The target is a plasmid stabilization protein from the Terrabacteria group, possibly just one domain of it.

Target sequence: MTVRLSTRGERDLRRLDPQVRRRIVAGLQALDSAAANLDIKPIKGSPPWFRLRVGEHRVLYRTIQNGFLVERIVSRQDLEKGVRTLE

Starting nanobody, numbered sequentially like the target: EVQLVESGGGLVQAGESLRLSCAASGSVDLSYGVGWYRQPPGKQREGVAAIIFNVDIEYAESVKGRFAISKANAKNTVYLQMNSLRPEDTAVYYCKVKQGSTDYWGQGTQVTVSS

Here is the predicted structure of the unmutated complex.
């Protein structure tokens, strides 16, 4: 399986402080390898979207044919705003 | 089915520059992770530079400010620009592409830096 980022997901990742970005990257790699103990929940009212918790950030993603598509990476406080941008 | 072919290695004097290329063929996607590793004489292979998810760029501390990794997606090619080369940069340099949990490696190209 493969994790991919949309254009918006790449921009969100690029804007992060370098230390936070590396933690997010590690979380994405763990998602790809189906690592245990990932903090994942469905996004309420927004199928087929899920969120992965990485510290104070949330990775908003969905399943695609050969893996996962990350659409947004937002802070906890911006979660509702981020969810509204999902289609 | 995926093949990586490095080129651009050679013998140079300390302080000079080299540019390594790694051409990827087959069904390969450079978006997940691409990088350069090196194996100095008598030592273990070590990471040099990587681009992860098109965004996160990492360098070994010993090469920061001197080496620059880049890629051209249209050409399925990864590059390593090596400036201000030192004798301790002497090594076989390997290209790596990560696609999901699978690692693809090139054959390596020799870089020798004389004092």
């Amino acid at each position: 399986m493969t994790v991919r980022l949309s254009t918006r997901g790449e921009r969100d990742l690029r804007r992060l402080d370098p230390q936070v970005r590396r933690r997010i990257v590690a979380g994405l790699q763990a998602l790809d390898s189906a690592a245990a103990n990932l903090d994942i929940k469905p996004i309420k009212g927004s199928p087929p979207w899920f969120r992965l918790r990485v510290g104070e950030h949330r990775v908003l993603y969905r399943t695609i044919q050969n893996g996962f598509l990350v659409e947004r990476i937002v802070s906890r406080q911006d979660l509702e705003k981020g969810v509204r941008t999902l289609e | 089915e995926v093949q990586l072919v490095e080129s651009g290695g050679g013998l140079v004097q300390a302080g000079e520059s080299l540019r390594l290329s790694c051409a990827a063929s087959g069904s390969v996607d450079l978006s997940y992770g691409v990088g350069w590793y090196r194996q100095p004489p008598g030592k273990q292979r070590e990471g040099v530079a990587a681009i992860i998810f098109n965004v996160d760029i990492e360098y070994a501390e010993s090469v920061k400010g001197r080496f620059a990794i880049s890629k051209a997606n249209a050409k399925n090619t990864v590059y390593l620009q090596m400036n201000s080369l030192r004798p301790e940069d002497t090594a076989v340099y390997y290209c790596k592409v990560k696609q999901g949990s699978t690692d693809y490696w090139g054959q390596g190209t020799q870089v020798t830096v004389s004092s």

All structures and binding changes here are computed predictions, not measurements.

The first round is Phe53→Met/Ser101→Asp. In the binder's CDR2, Phe53 rests against the target's Val3, Leu5, Val25, Leu28 and Gln29, while Ser101 in CDR3 grazes target Asp32. The predicted direction for binding is sharply downward. The variant has no reliable pose. A flexible methionine may fill that largely hydrophobic patch less well than a ring, or the new aspartate may be repelled by Asp32.

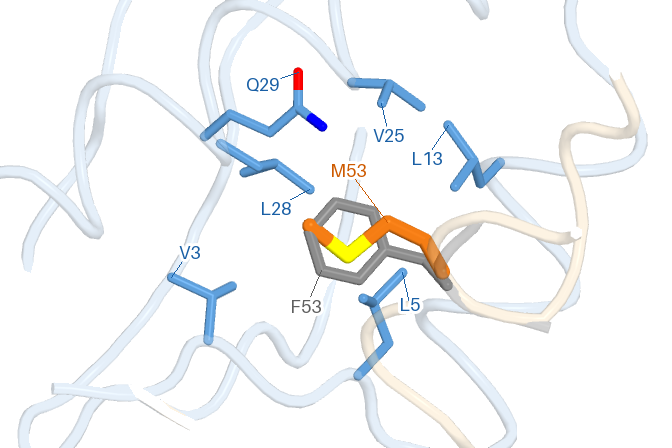
Phe53→Met, old side chain gray and new orange, with target Val3, Leu5, Val25 and Leu28 among the blue residues. Here and below, any dashes link polar atoms that lie close in one sampled model; the text counts only contacts that most of the models share.

Next comes Ile52→Phe/Ser101→Arg. Ile52 in CDR2 sits against target Val25, and Ser101 again starts at the edge of Asp32. Once this variant is adopted, the binder is predicted to hold the target more tightly, and it becomes the best design so far. Phe52 stays on Val25 and Arg101 brushes target Met1 and Asp32, though binder Tyr32 loses contact with Gln29. A broader hydrophobic face could help, as could a positive charge near Asp32, but we cannot separate the two.

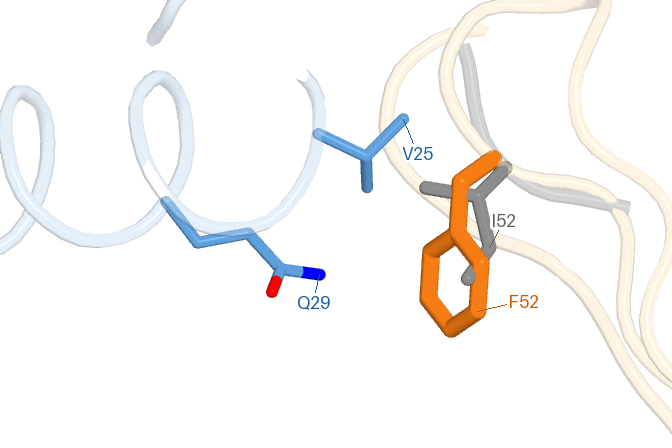
Ile52→Phe beside target Val25 and Gln29.

Asn54→Tyr replaces a CDR2 residue that lies against target Glu10 and hydrogen-bonds to it. With tyrosine in place, the target is predicted to be engaged far worse than by the best design so far. No convincing pose emerges. The ring probably cannot reproduce the short amide's fit against the carboxylate.

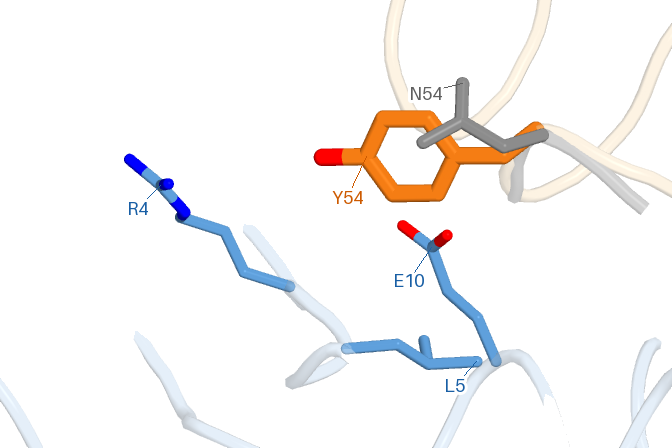
Asn54→Tyr with target Arg4, Leu5 and Glu10.

Asn54→Arg/Arg101→Tyr alters both that partner of Glu10 and the light contact with target Met1 and Asp32. Were the binder to take on this pair, the expected result would be a large loss of binding. The model cannot place it with confidence. Arginine might seem a natural match for Glu10, but it may be too long here, and the change at 101 could also be responsible.

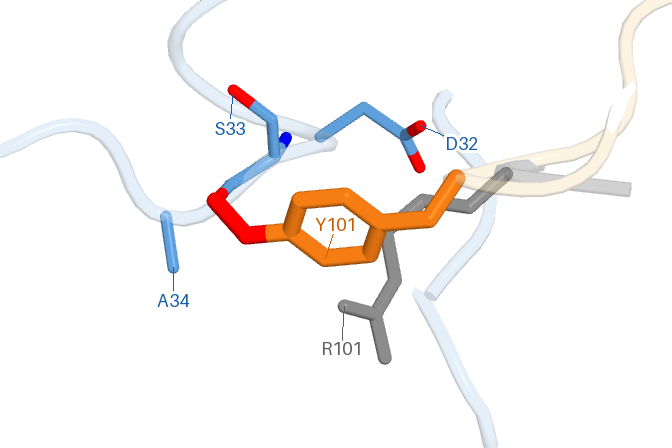
Arg101→Tyr near target Asp32, Ser33 and Ala34.

In Asn54→Gly/Asp56→Glu, the Glu10 partner changes along with CDR2's Asp56, which touches target Val25 and forms a salt bridge with Arg21. Predicted binding moves downward. Gly54 only skims target Arg14, Glu56 keeps the salt bridge and the Val25 contact, and binder Glu58 no longer packs against Arg22. The missing hydrogen bond to Glu10 is the likeliest cost.

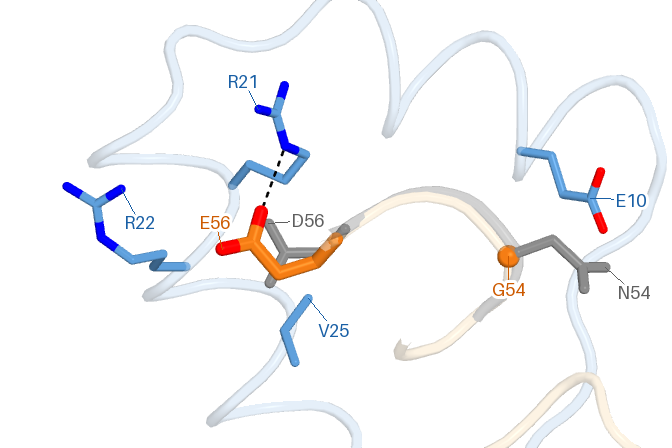
Asn54→Gly/Asp56→Glu with target Glu10, Arg21, Arg22 and Val25.

Phe53→Trp/Arg101→Thr swaps the ring on the target's hydrophobic patch and the arginine near Met1 and Asp32. With these adopted, the modelled binder grips much more loosely. There is no trustworthy pose to inspect. Tryptophan may be too large for the patch, although threonine also gives up a charge near Asp32.

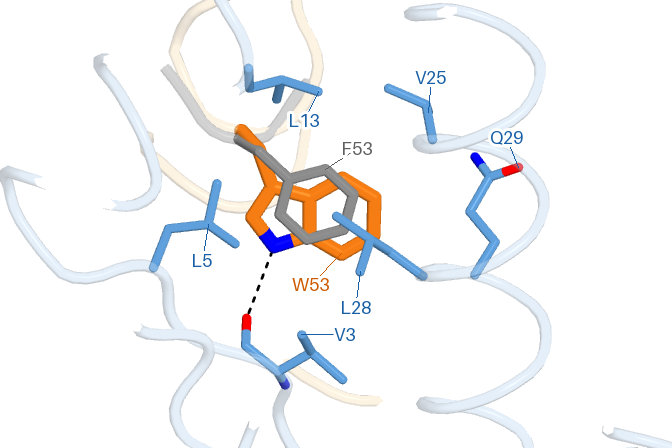
Phe53→Trp among target Val3, Leu5, Leu13, Val25, Leu28 and Gln29.

Asp29→Gly/Asn54→Gly takes in CDR1, where Asp29 forms a salt bridge with target Arg4, as well as the hydrogen bond to Glu10. With both in place, predicted engagement is far worse than for the best design so far. The pose becomes uncertain. Two polar contacts go at once, and two new glycines may also loosen the loops.

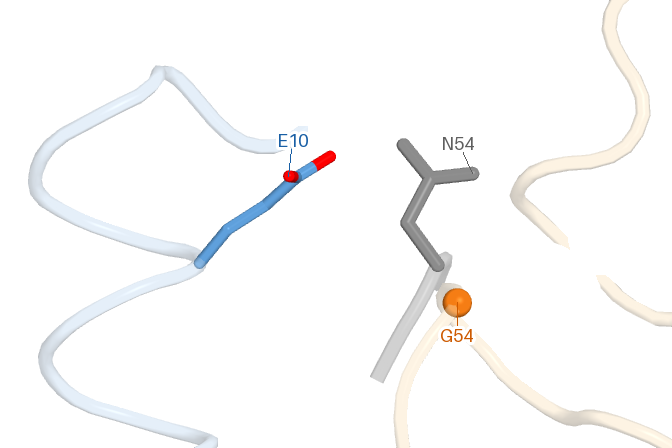
Asn54→Gly beside target Glu10.

Phe53→Trp/Asn54→Gly changes adjacent residues, one on the hydrophobic patch and one on Glu10. Were the binder to take these on, we would expect a severe loss of binding. The model settles on no dependable arrangement. Both tryptophan variants behave this way, which fits a site sized for phenylalanine, though neither tests tryptophan alone.

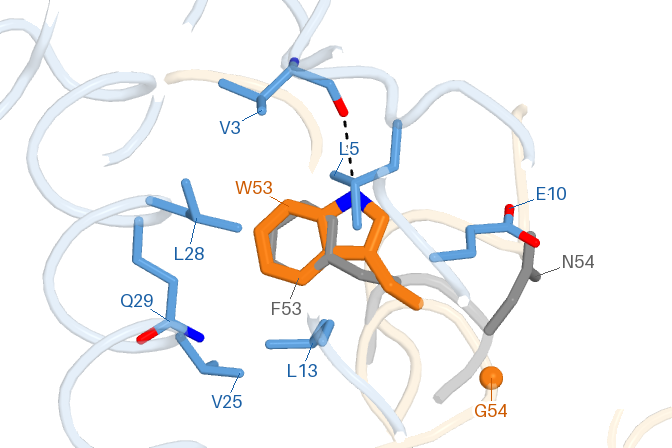
Phe53→Trp/Asn54→Gly with target Val3, Leu5, Glu10, Val25 and Leu28.

Asp56→Glu/Glu58→Gln concerns two CDR2 acids, which form salt bridges with target Arg21 and Arg22 respectively. The predicted direction is upward, making this the best design so far. Glu56 holds on to Arg21 and Val25, while Gln58 has no lasting contact with the target. The Arg22 bridge therefore looks dispensable, but the contacts do not explain the gain, and neither change can claim it alone.

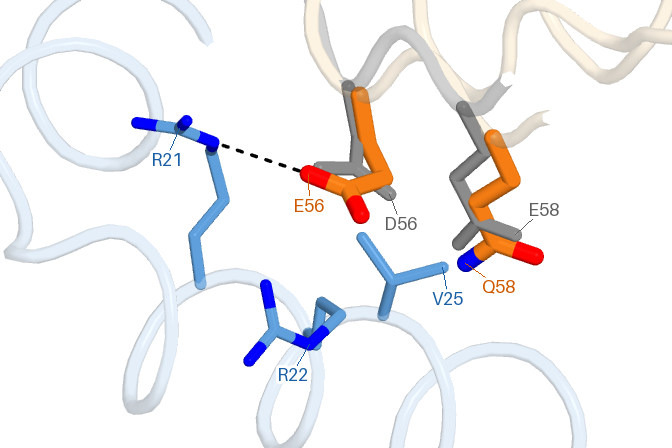
Asp56→Glu/Glu58→Gln facing target Arg21, Arg22 and Val25.

Now Asn54→Gly is made by itself, at the residue still bonded to target Glu10. Once it is adopted, the binder is expected to bind more loosely. Glycine manages only a glancing contact with target Arg14. This isolates the value of the asparagine, which probably lies in its hydrogen bond and close fit to Glu10.

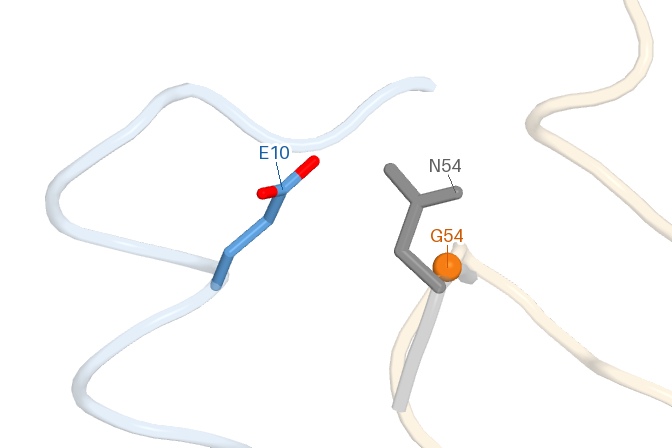
Asn54→Gly next to target Glu10.

Val55→Ile adds one carbon to a CDR2 side chain nestled against Glu10, Leu13 and Arg14 on a target helix. With isoleucine there, the target is predicted to be engaged less well than by the best design so far. Ile55 touches the same residues and binder Arg101 gains a hydrogen bond to the backbone of Asp32, but Asn54 stops packing against Glu10. The extra bulk may nudge its neighbor out of place.

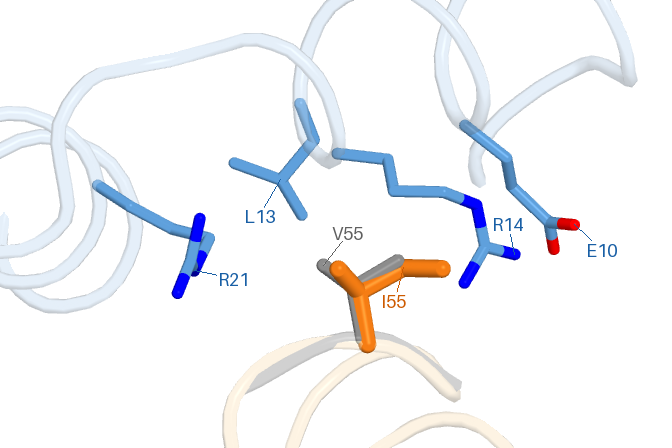
Val55→Ile against target Glu10, Leu13, Arg14 and Arg21.

Tyr32→His/Asn54→Glu pairs the Glu10 position with the binder's CDR1 tyrosine, which now leans on target Val3 and Asp32 and hydrogen-bonds to the latter. Taking on both would bring a large predicted loss of binding. His32 contacts target Thr2 and bonds to the backbone of Val3 instead, and binder Arg101 picks up the backbone of Ser33. Glu54 lies against Glu10 without the hydrogen bond. Placing two acids together is probably costly, and losing the tyrosine's bond may add to that.

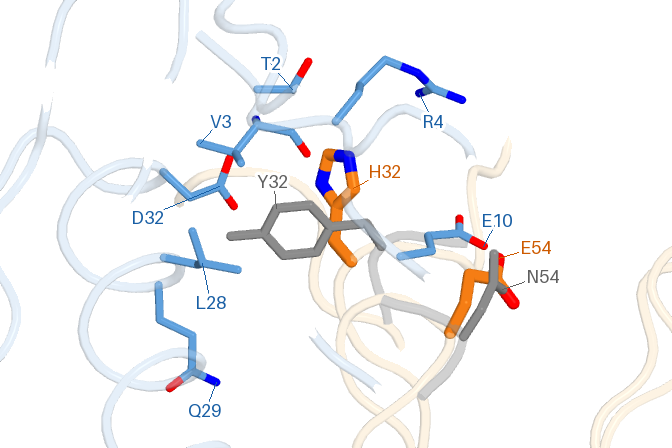
Tyr32→His/Asn54→Glu with target Thr2, Val3, Glu10 and Asp32.

Gly100→Asn adds a side chain in CDR3 where the glycine just brushes target Met1 and Thr2. Computed binding goes upward, and this becomes the best design so far. Asn100 itself only grazes Thr2, but its neighbor Arg101 gains a hydrogen bond to the backbone of target Asp32. The benefit may be indirect, with a less flexible loop holding the arginine in position.

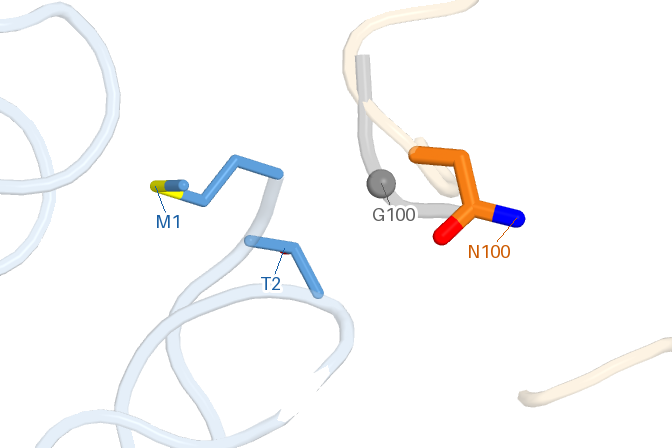
Gly100→Asn near target Met1 and Thr2.

Tyr32→Leu changes only the binder's tyrosine, with its contact on target Val3 and its hydrogen bond to Asp32. With leucine adopted, the modelled binding is looser. Leu32 still touches Asp32 but loses both the bond and Val3, and binder Asp29 regaining its salt bridge to Arg4 does not compensate. The site seems to suit a ring carrying a hydroxyl.

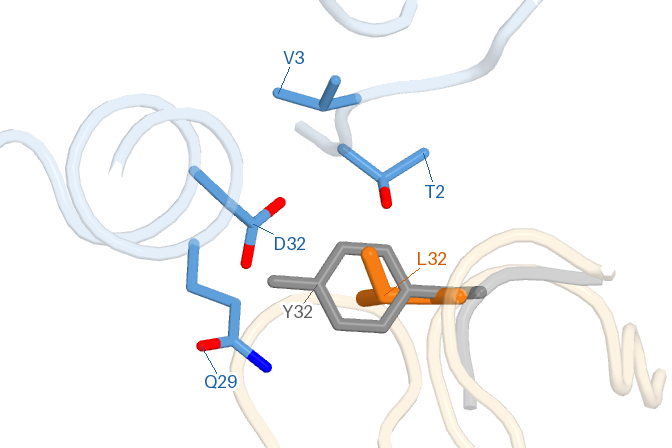
Tyr32→Leu with target Thr2, Val3, Gln29 and Asp32.

Phe52→Ile/Arg101→Ser restores two starting residues. Phe52 covers target Val25, while Arg101 now lies along Asp32 and Ser33 and bonds to the Asp32 backbone. With this pair in place, predicted engagement falls below that of the best design so far. Ile52 still meets Val25, and Ser101 bonds to the backbone of target Met1 instead. Serine is probably too short to replace the arginine's contacts, but again the two positions move together.

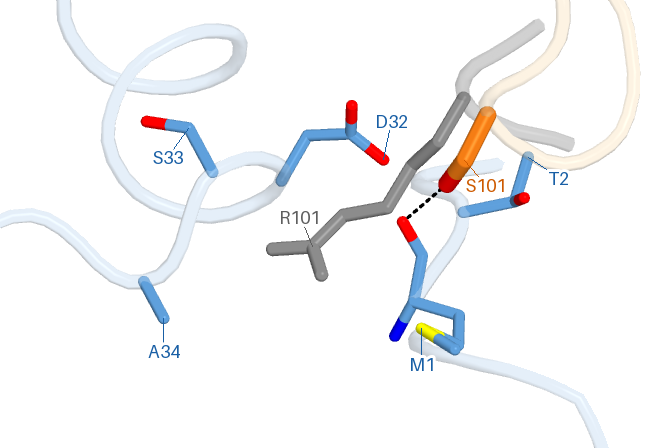
Arg101→Ser with target Met1, Thr2, Asp32 and Ser33.

Val55→Leu reshapes the side chain that sits against target Glu10, Leu13 and Arg14. Were the binder to accept it, the predicted result would be a large loss of binding. Leu55 keeps Leu13 and Arg14 but trades Glu10 for Arg21, binder Glu56 picks up Arg22, and Asn54 again stops packing against Glu10. Both larger residues disturb that neighbor, which suggests there is room only for something as compact as valine.

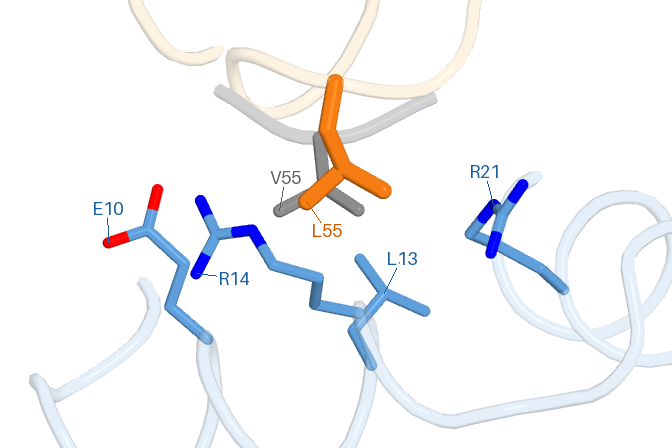
Val55→Leu against target Glu10, Leu13, Arg14 and Arg21.

The best design overall carries Ile52→Phe/Asp56→Glu/Glu58→Gln/Gly100→Asn/Ser101→Arg. It has a confidently modelled interface and is predicted to bind far better than the starting nanobody.

Final sequence: EVQLVESGGGLVQAGESLRLSCAASGSVDLSYGVGWYRQPPGKQREGVAAIFFNVEIQYAESVKGRFAISKANAKNTVYLQMNSLRPEDTAVYYCKVKQNRTDYWGQGTQVTVSS

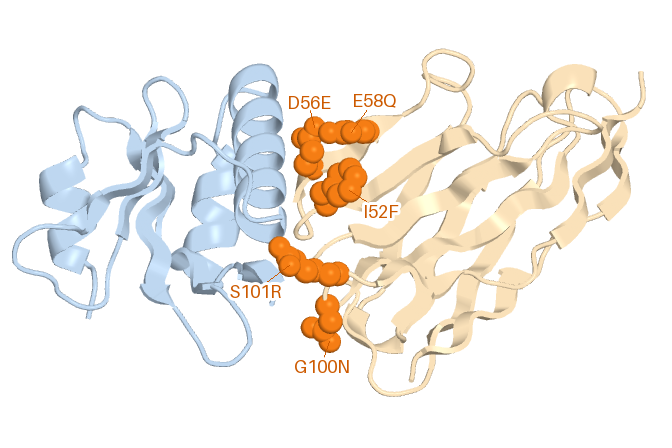
The final complex, target pale blue and binder pale orange, with side chains that differ from the start as orange spheres.

For this target, the predictions favor an interface built on CDR2. They keep phenylalanine at binder position 53 over the target's Val3, Leu5, Val25 and Leu28, a short hydrogen-bonding amide at 54 for Glu10, and a compact valine at 55 against Glu10, Leu13 and Arg14. They also favor a hydrophobic residue at 52 on Val25 and an acid at 56 for Arg21, whereas 58 need not pair with Arg22. Around target Asp32, they prefer tyrosine at binder position 32 and asparagine at 100 beside arginine at 101, although Arg101, Phe52, Glu56 and Gln58 are supported only in pairs. What they discourage is extra bulk at 55, losing the tyrosine at 32, any of the tested replacements for Asn54 and, on evidence from paired changes only, methionine or tryptophan at 53.